Biochemist: This site mixes greasy leucine and isoleucine side chains with charged arginines, polar histidines and a loop rich in glycine. How does one small protein satisfy them all? The target is a PTS EIIA type-4 domain-containing protein, and the design is a 64-residue minibinder.

Target sequence: MSDRGGVAPPTAGDRVASTVDAADQGRELPAPARGVVLAHGGLAEALVAAVRQIAGATHDALVAVSHDGEGREELCARAMSELRGPRSLLFTDLPSGGCHLAALIVTRQRPDVPVITGVNLPMLLDFVFNRRLEFDELVPRLAVKGQVAIAGNRPRPQLR

Starting binder: MTADELLDEMMDIFEELEKKGFSEEERDKAISKLEKVAEKAEDSEEGKELLDTIKKHLEWIKRL

Here is the predicted structure of the unmutated complex.
Amino acid sequence: MSDRGGVAPPTAGDRVASTVDAADQGRELPAPARGVVLAHGGLAEALVAAVRQIAGATHDALVAVSHDGEGREELCARAMSELRGPRSLLFTDLPSGGCHLAALIVTRQRPDVPVITGVNLPMLLDFVFNRRLEFDELVPRLAVKGQVAIAGNRPRPQLR
Amino acid sequence: MTADELLDEMMDIFEELEKKGFSEEERDKAISKLEKVAEKAEDSEEGKELLDTIKKHLEWIKRL
């Protein structure tokens, strides 16, 4: 017996953002993307573990697929099997080599799955908090977030 | 050659390189093989879609 008579407009005392947010909240967000991290050695597991330590419970957000020297067919099959749910995204460690080539092979069968290479911890942290964004926004965002986290300082001159 | 066949050749090249290690000799062999893959890729529309990918792999190995 709930009243379905309508939504009260925001009051003048609320931030104007509430009215704009209500209009924005009328848009549908995509389902959260699942990230598959495809990397050499133990790197994929280490990255996923670090994200879980820093960001908390993100068990559905990321899965690790390690390249341990198995052949092409086995690696591609493992990566393919993890592309589950309504949206998936592949991360690779290097822009060339076995992991990235496997991702390219797999995504020819799954053209709905984007690939981002050069994965790092800042990129994955941003992903788990923004994985409902449309891929046209999410993919370039993740690339930028990974890149801007990279910096170095020159050694300081020693004083005499 | 199809794109899938070209990608398979690239995968075989990198599997061998990763197994043997990235010595200068092994990088030179991989570069030569990848250049031949690029020549094959120019023979079809599917293969031409991979030319940028092949070039990026060549550049990456050459810069190591």
């Amino acid at each position: 017996m709930s009243d379905r008579g309508g939504v009260a407009p925001p009051t003048a005392g609320d931030r104007v953002a509430s009215t704009v947010d209500a209009a924005d909240q009328g848009r549908e967000l995509p389902a959260p993307a699942r990230g598959v991290v495809l990397a050499h050695g133990g790197l994929a597991e280490a990255l996923v573990a670090a994200v879980r330590q820093i960001a908390g419970a993100t068990h559905d957000a990321l899965v690790a697929v390690s390249h341990d020297g198995e052949g092409r067919e086995e690696l591609c099959a493992r990566a393919m099997s993890e592309l589950r749910g309504p949206r998936s995204l592949l991360f690779t460690d290097l822009p060339s080599g076995g992991c990235h080539l496997a991702a390219l092979i797999v995504t020819r069968q799954r053209p709905d799955v984007p690939v981002i290479t050069g994965v790092n911890l800042p990129m994955l942290l941003d992903f788990v908090f923004n994985r409902r964004l449309e891929f046209d926004e999410l993919v370039p965002r993740l690339a930028v977030k990974g890149q801007v986290a990279i910096a170095g300082n020159r050694p300081r001159p020693q004083l005499r | 050659m199809t794109a899938d066949e070209l990608l398979d050749e690239m995968m075989d090249i990198f599997e061998e390189l990763e197994k043997k290690g990235f010595s200068e000799e092994e990088r030179d062999k991989a570069i030569s093989k990848l250049e031949k893959v690029a020549e094959k890729a120019e023979d079809s529309e599917e293969g031409k879609e991979l030319l940028d990918t092949i070039k990026k792999h060549l550049e990456w190995i050459k810069r190591l």

Structural biologist: Every structure and binding outcome here is computed, and none is measured. We compare each variant with the template, meaning the best design so far.

Biochemist: Take F14G with E18R, in the binder's first helix. Phe14 rests on the target's Ser96, Gly97 and Leu101, while Glu18 hydrogen-bonds to its His40 and Gly98 backbone. Is binding enhanced?

Structural biologist: No, it is predicted to be diminished. The binder cannot be placed reliably, so there are no new contacts to read. Glycine removes the ring and tends to loosen helices, while arginine reverses a charge. Either could be responsible.

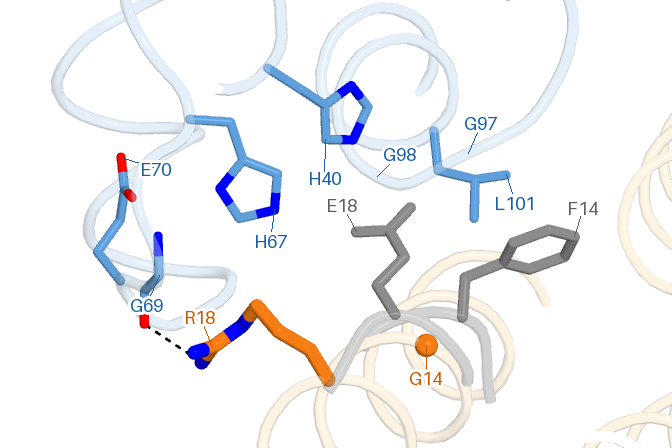
F14G and E18R near target His40, His67, Gly97 and Leu101, with old side chains gray, new ones orange and target residues blue. Each close-up shows one of several predicted models, with close polar atoms joined by dashes; the text follows the consensus of the predictions, so the two can differ.

Biochemist: F14L replaces that same ring, and comes with E49R in the third helix, where Glu49 only grazes target Arg108. Which direction does affinity move?

Structural biologist: Downward in the prediction, again with no trustworthy arrangement of the complex. Leucine may cover the target's loop less well than a flat ring, and the new arginine may repel Arg108, but I cannot separate the effects.

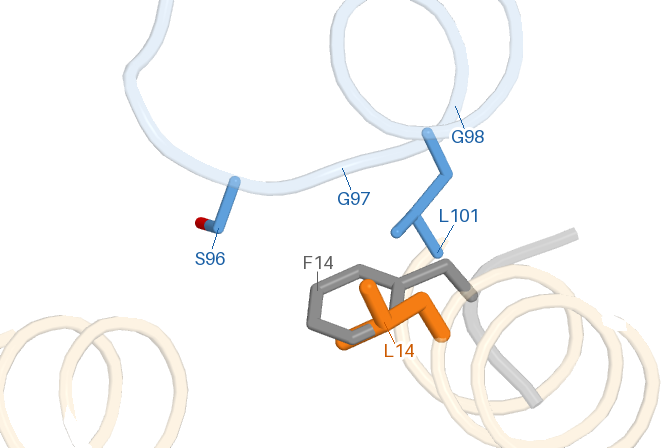
F14L beside target Ser96, Gly97, Gly98 and Leu101.

Biochemist: D4Y with E18L changes the first helix's Asp4, which forms a salt bridge with target Arg108, and Glu18, the partner of target His40 and Gly98. Is it true, as my colleague thinks, that this variant binds more poorly?

Structural biologist: Yes, predicted binding is far poorer, and its geometry is uncertain. Removing polar anchors at both ends of the helix is a plausible cause.

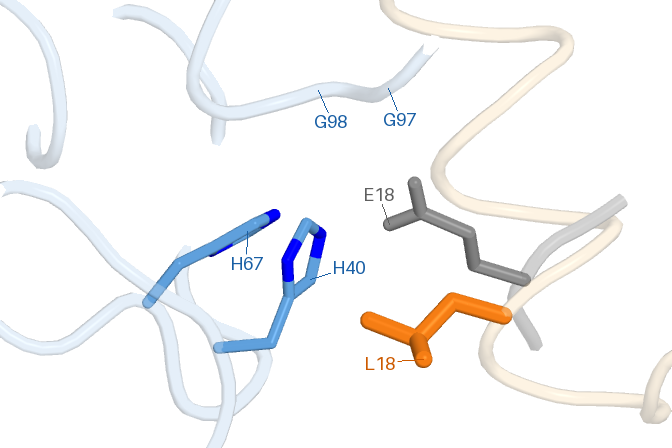
E18L near target His40, His67, Gly97 and Gly98.

Biochemist: Leu7, also in the first helix, lies against the target's Leu104, Ile105 and Arg108. Does L7K enhance binding?

Structural biologist: No, modelled binding is greatly diminished, and no convincing placement emerges. Lysine would bring a charge into a greasy patch, beside an arginine of the same sign, which probably explains the loss.

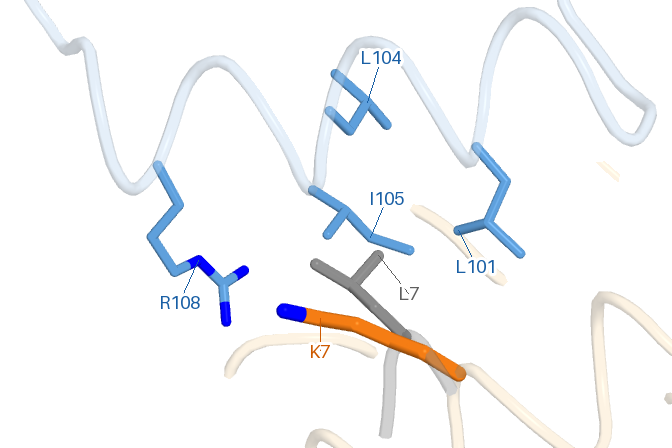
L7K among target Leu101, Leu104, Ile105 and Arg108.

Biochemist: F14Q with E18N replaces the ring on target Ser96, Gly97 and Leu101, and the acid bonded to His40 and Gly98. Which way does affinity go?

Structural biologist: Downward, as computed. Gln14 still touches target Gly97 and Leu101, and binder Trp60 gains a hydrogen bond to target Ser96, but Asn18 finds no lasting partner. Asparagine may be too short, though losing the ring could also matter.

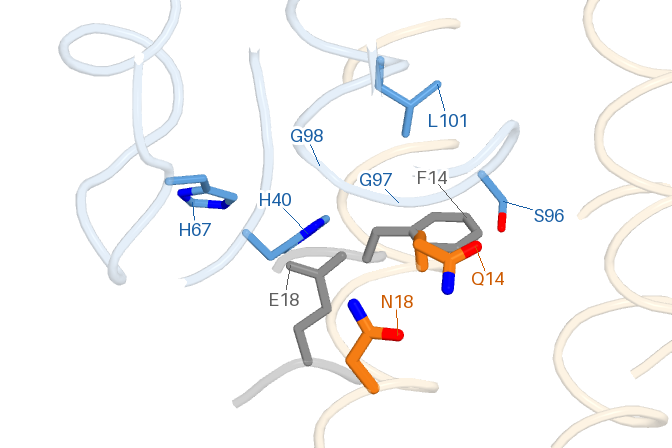
F14Q and E18N with target His40, His67, Gly97 and Leu101.

Biochemist: Asp8, in the first helix, lies against target Arg72 and forms a salt bridge with it. My colleague expects poorer binding from D8M. Do you agree?

Structural biologist: No, it is predicted to bind more strongly, and it becomes the template. Met8 gives up the salt bridge but still lies against Arg72. Arginine has a hydrocarbon stem that methionine may suit, and methionine costs less to strip of water than aspartate.

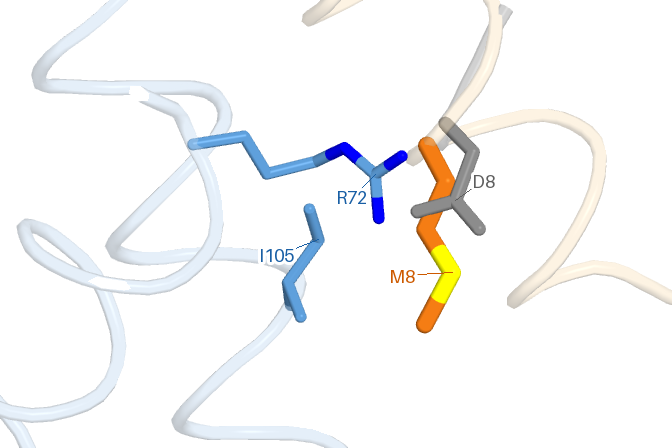
D8M beside target Arg72 and Ile105.

Biochemist: Along the same helix of this template, Met11 touches target Arg72, Cys76, Leu101, Ala102 and Ile105, while Glu15 just brushes its His67 and Glu70. Is binding enhanced by M11A with E15N?

Structural biologist: Yes, greatly enhanced in the prediction, and both mutations carry forward. Ala11 touches only Arg72, and Asn15 hydrogen-bonds to His67. The binder also gains a hydrogen bond from its Met8 backbone to target Arg72, and a salt bridge from its Glu49 to target Arg108. A smaller residue may let the helix settle better, but neither mutation can take the credit alone.

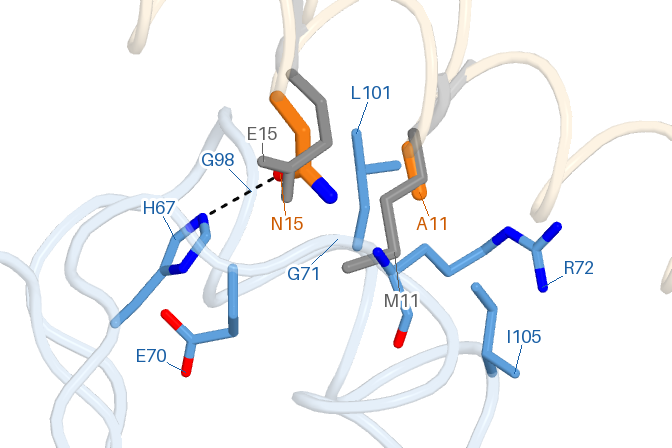
M11A and E15N near target His67, Glu70, Arg72 and Leu101.

Biochemist: Now Ala11 meets target Arg72, and Phe14 covers target Gly97 and Leu101. Where does affinity move with A11V and F14L?

Structural biologist: Sharply downward, by prediction. Val11 adds contact with Leu101 and Leu14 keeps the ring's partners, but the binder's Met8 backbone loses its bond to Arg72. Branched valine might wedge the helix away, although F14L also appears in an earlier losing variant and may contribute.

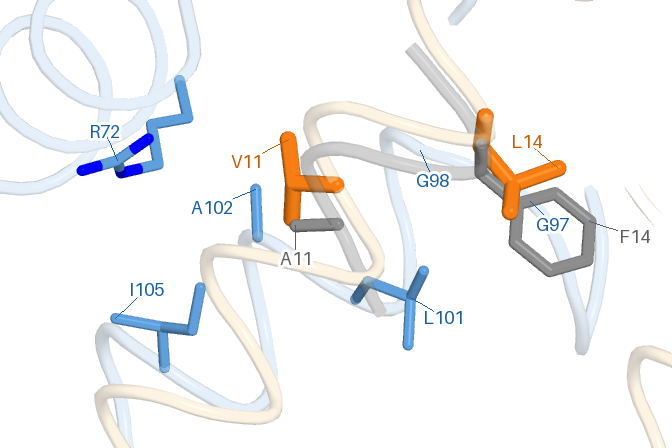
A11V and F14L with target Arg72, Gly97 and Leu101.

Biochemist: Consider M8W with T53D. Met8 holds target Arg72 through packing and that backbone bond, while Thr53, in the third helix, skims target Leu104. Is my colleague justified in expecting weaker binding?

Structural biologist: Yes, it is computed to be much weaker. Trp8 spreads over target Arg72, Glu73, Cys76 and Ile105, yet the backbone bond disappears, as does the bond from binder Asn15 to target His67. Asp53 hardly reaches Leu104. The bulky ring may displace the helix, or the acid may be unwelcome beside leucine.

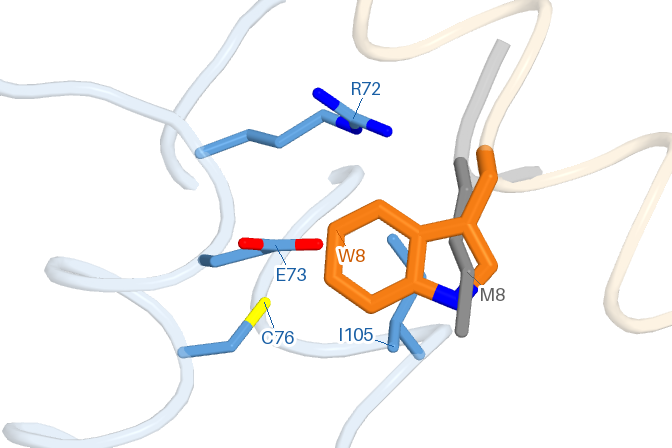
M8W against target Arg72, Glu73, Cys76 and Ile105.

Biochemist: D4E lengthens the acid that forms a salt bridge with target Arg108. Is binding enhanced?

Structural biologist: No, predicted binding is essentially unaltered, so Asp4 stays. Glu4 trades the salt bridge for a hydrogen bond to target Gln109, perhaps a roughly even exchange.

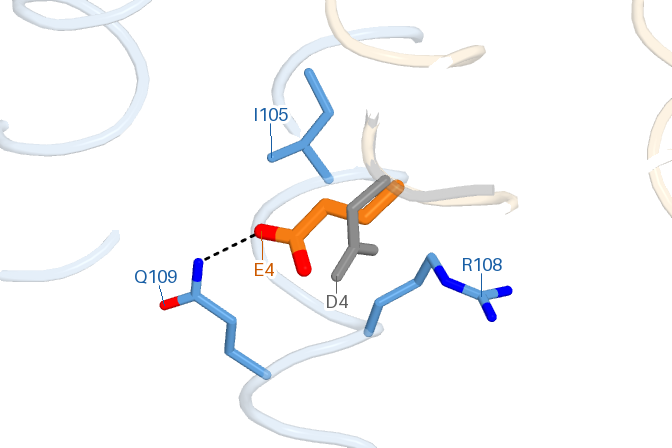
D4E near target Ile105, Arg108 and Gln109.

Biochemist: Trp60, in the third helix, leans on the target's loop at Leu94 and Ser96. Which direction does affinity take with W60F?

Structural biologist: Upward in the prediction, and Phe60 joins the template. It keeps only the Ser96 contact. The smaller ring may be easier to accommodate, but the contacts do not explain the gain.

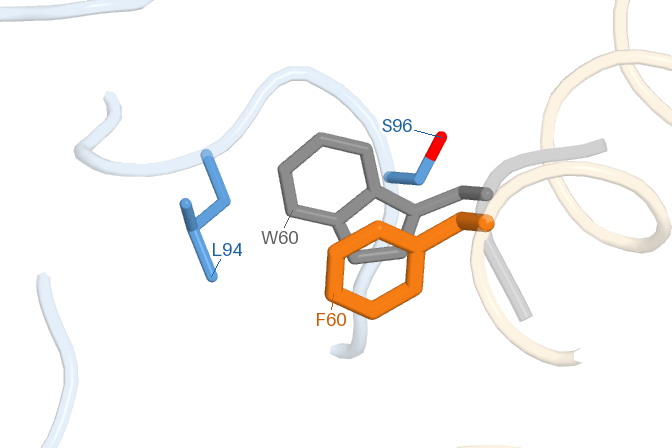
W60F beside target Leu94 and Ser96.

Biochemist: Asp12, in the first helix, sits against target Arg72 and forms a salt bridge. My colleague thinks D12T binds more poorly. What is your opinion?

Structural biologist: The prediction agrees, and the drop is large. Thr12 hydrogen-bonds to Arg72, but a neutral hydroxyl apparently cannot replace the charge. The same arginine thus seems to prefer an acid at binder position 12 while doing without one at position 8.

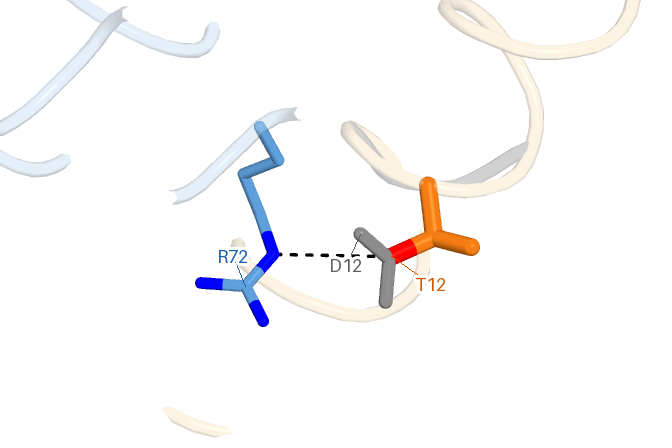
D12T beside target Arg72.

Biochemist: Thr53 makes only glancing contact with target Leu104. Does T53V enhance binding?

Structural biologist: No, modelled binding is about the same, and Thr53 is retained. Val53 does settle against Leu104, but that added contact may be too peripheral to matter.

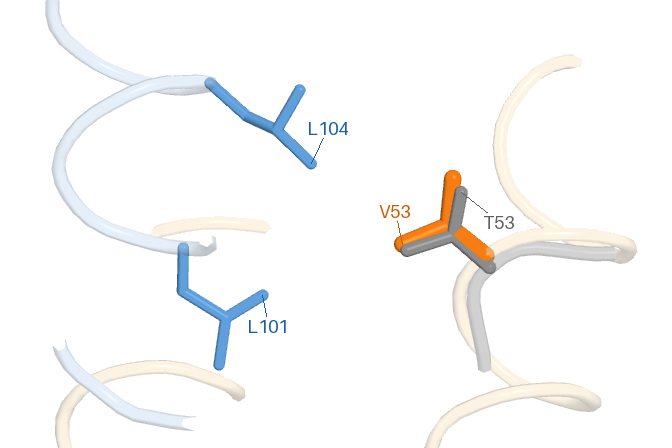
T53V near target Leu101 and Leu104.

Biochemist: Met8 lies along target Arg72 and bonds to it through the backbone. Which way does M8Q move affinity?

Structural biologist: Nowhere; predicted affinity stays put, and the template keeps Met8. Gln8 preserves both interactions. That suggests a flexible, uncharged side chain suffices here, whether greasy or polar.

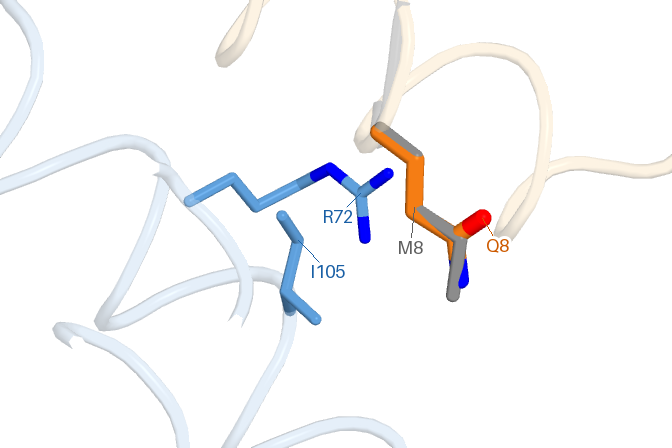
M8Q beside target Arg72 and Ile105.

Biochemist: Glu18 now rests on target His40 and hydrogen-bonds to it, to His67 and to the Gly98 backbone. Does E18K weaken binding, as my colleague supposes?

Structural biologist: Yes, severely, according to the prediction. Lys18 merely brushes target His67, Asp68 and Gly69. Binder Ala3, Met8 and Ala11 gain contacts with target Arg108, Ile105 and Leu101, respectively, without making up the loss. Lysine's charged amine cannot accept hydrogen bonds, which is probably what this pocket requires. That fits the losses with arginine, leucine and the shorter asparagine, although each of those comes with another mutation.

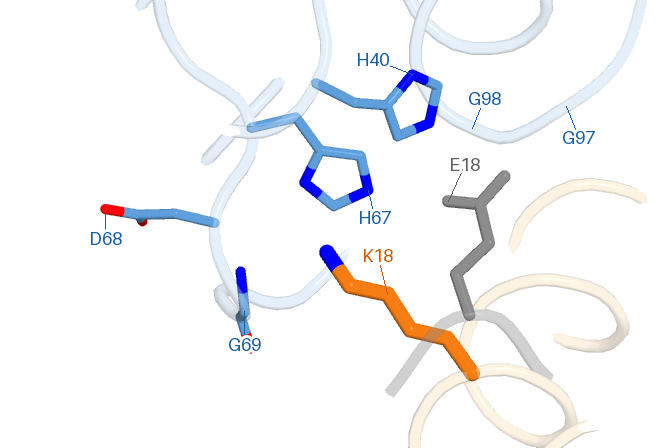
E18K near target His40, His67, Asp68, Gly69 and Gly98.

Biochemist: Phe60 rests against target Ser96. Is binding enhanced by F60D?

Structural biologist: No, computed binding is comparable, so Phe60 stays. Asp60 touches Ser96 and adds a hydrogen bond to it, while binder Glu18 loses its bond to target His67 and binder His57 loses its bond to the target's Gly97 backbone. Gains and losses may cancel, and a ring does not appear essential here.

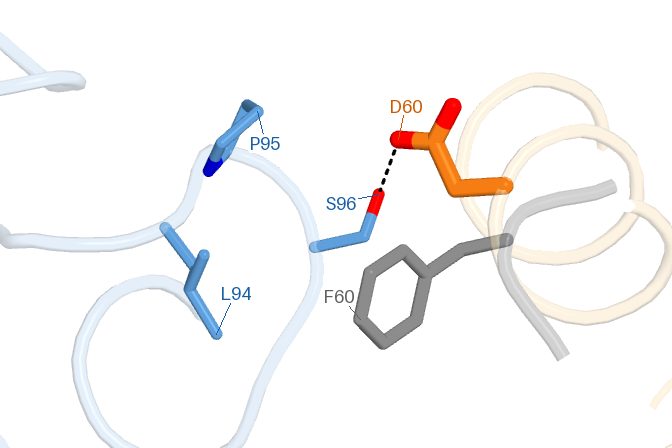
F60D beside target Leu94, Pro95 and Ser96.

Biochemist: Which design is best overall?

Structural biologist: The one carrying D8M, M11A, E15N and W60F. It is predicted to bind far better than the starting design, and its interface is modelled with confidence.

Final binder: MTADELLMEMADIFNELEKKGFSEEERDKAISKLEKVAEKAEDSEEGKELLDTIKKHLEFIKRL

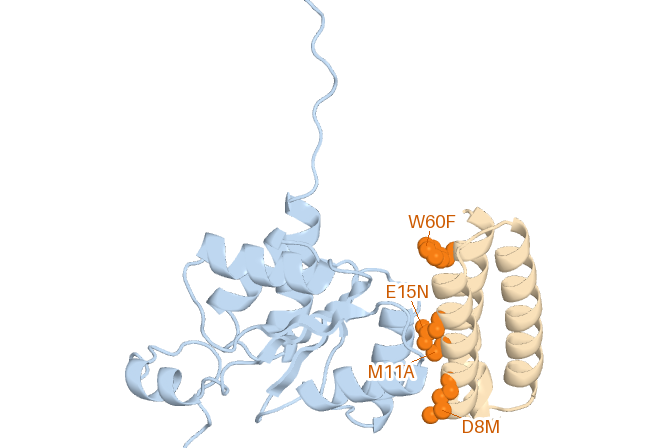
The final complex, with the target pale blue, the binder pale orange and the side chains changed by D8M, M11A, E15N and W60F as orange spheres.

Biochemist: So what does this target want from a binder?

Structural biologist: The predictions favor a first helix that combines a hydrophobic face with well-placed polar groups. Binder Leu7, Met10 and Phe14 cover the target's Leu101, Leu104, Ile105 and Gly97. A long acid at position 18 reaches target His40, His67 and the Gly98 backbone. Target Arg72 is best met by an acid at 12 and a flexible, neutral residue at 8. Small Ala11 and hydrogen-bonding Asn15 are favored as a pair.

Binder Asp4 and Glu46 pair with target Arg108, and binder His57 holds the loop at Ser96 and Gly97, though Glu46, His57 and Met10 are never varied, so their roles rest on modelled contacts alone. Positions 4 and 53 tolerate conservative changes, and position 60 prefers phenylalanine to tryptophan while also accepting aspartate.

The predictions argue most clearly against a positive charge at binder position 7 or 18, and against losing the acid at 12. With less certainty, because the mutations come in pairs, they also discourage replacing the ring at 14 or adding bulk at 8 and 11.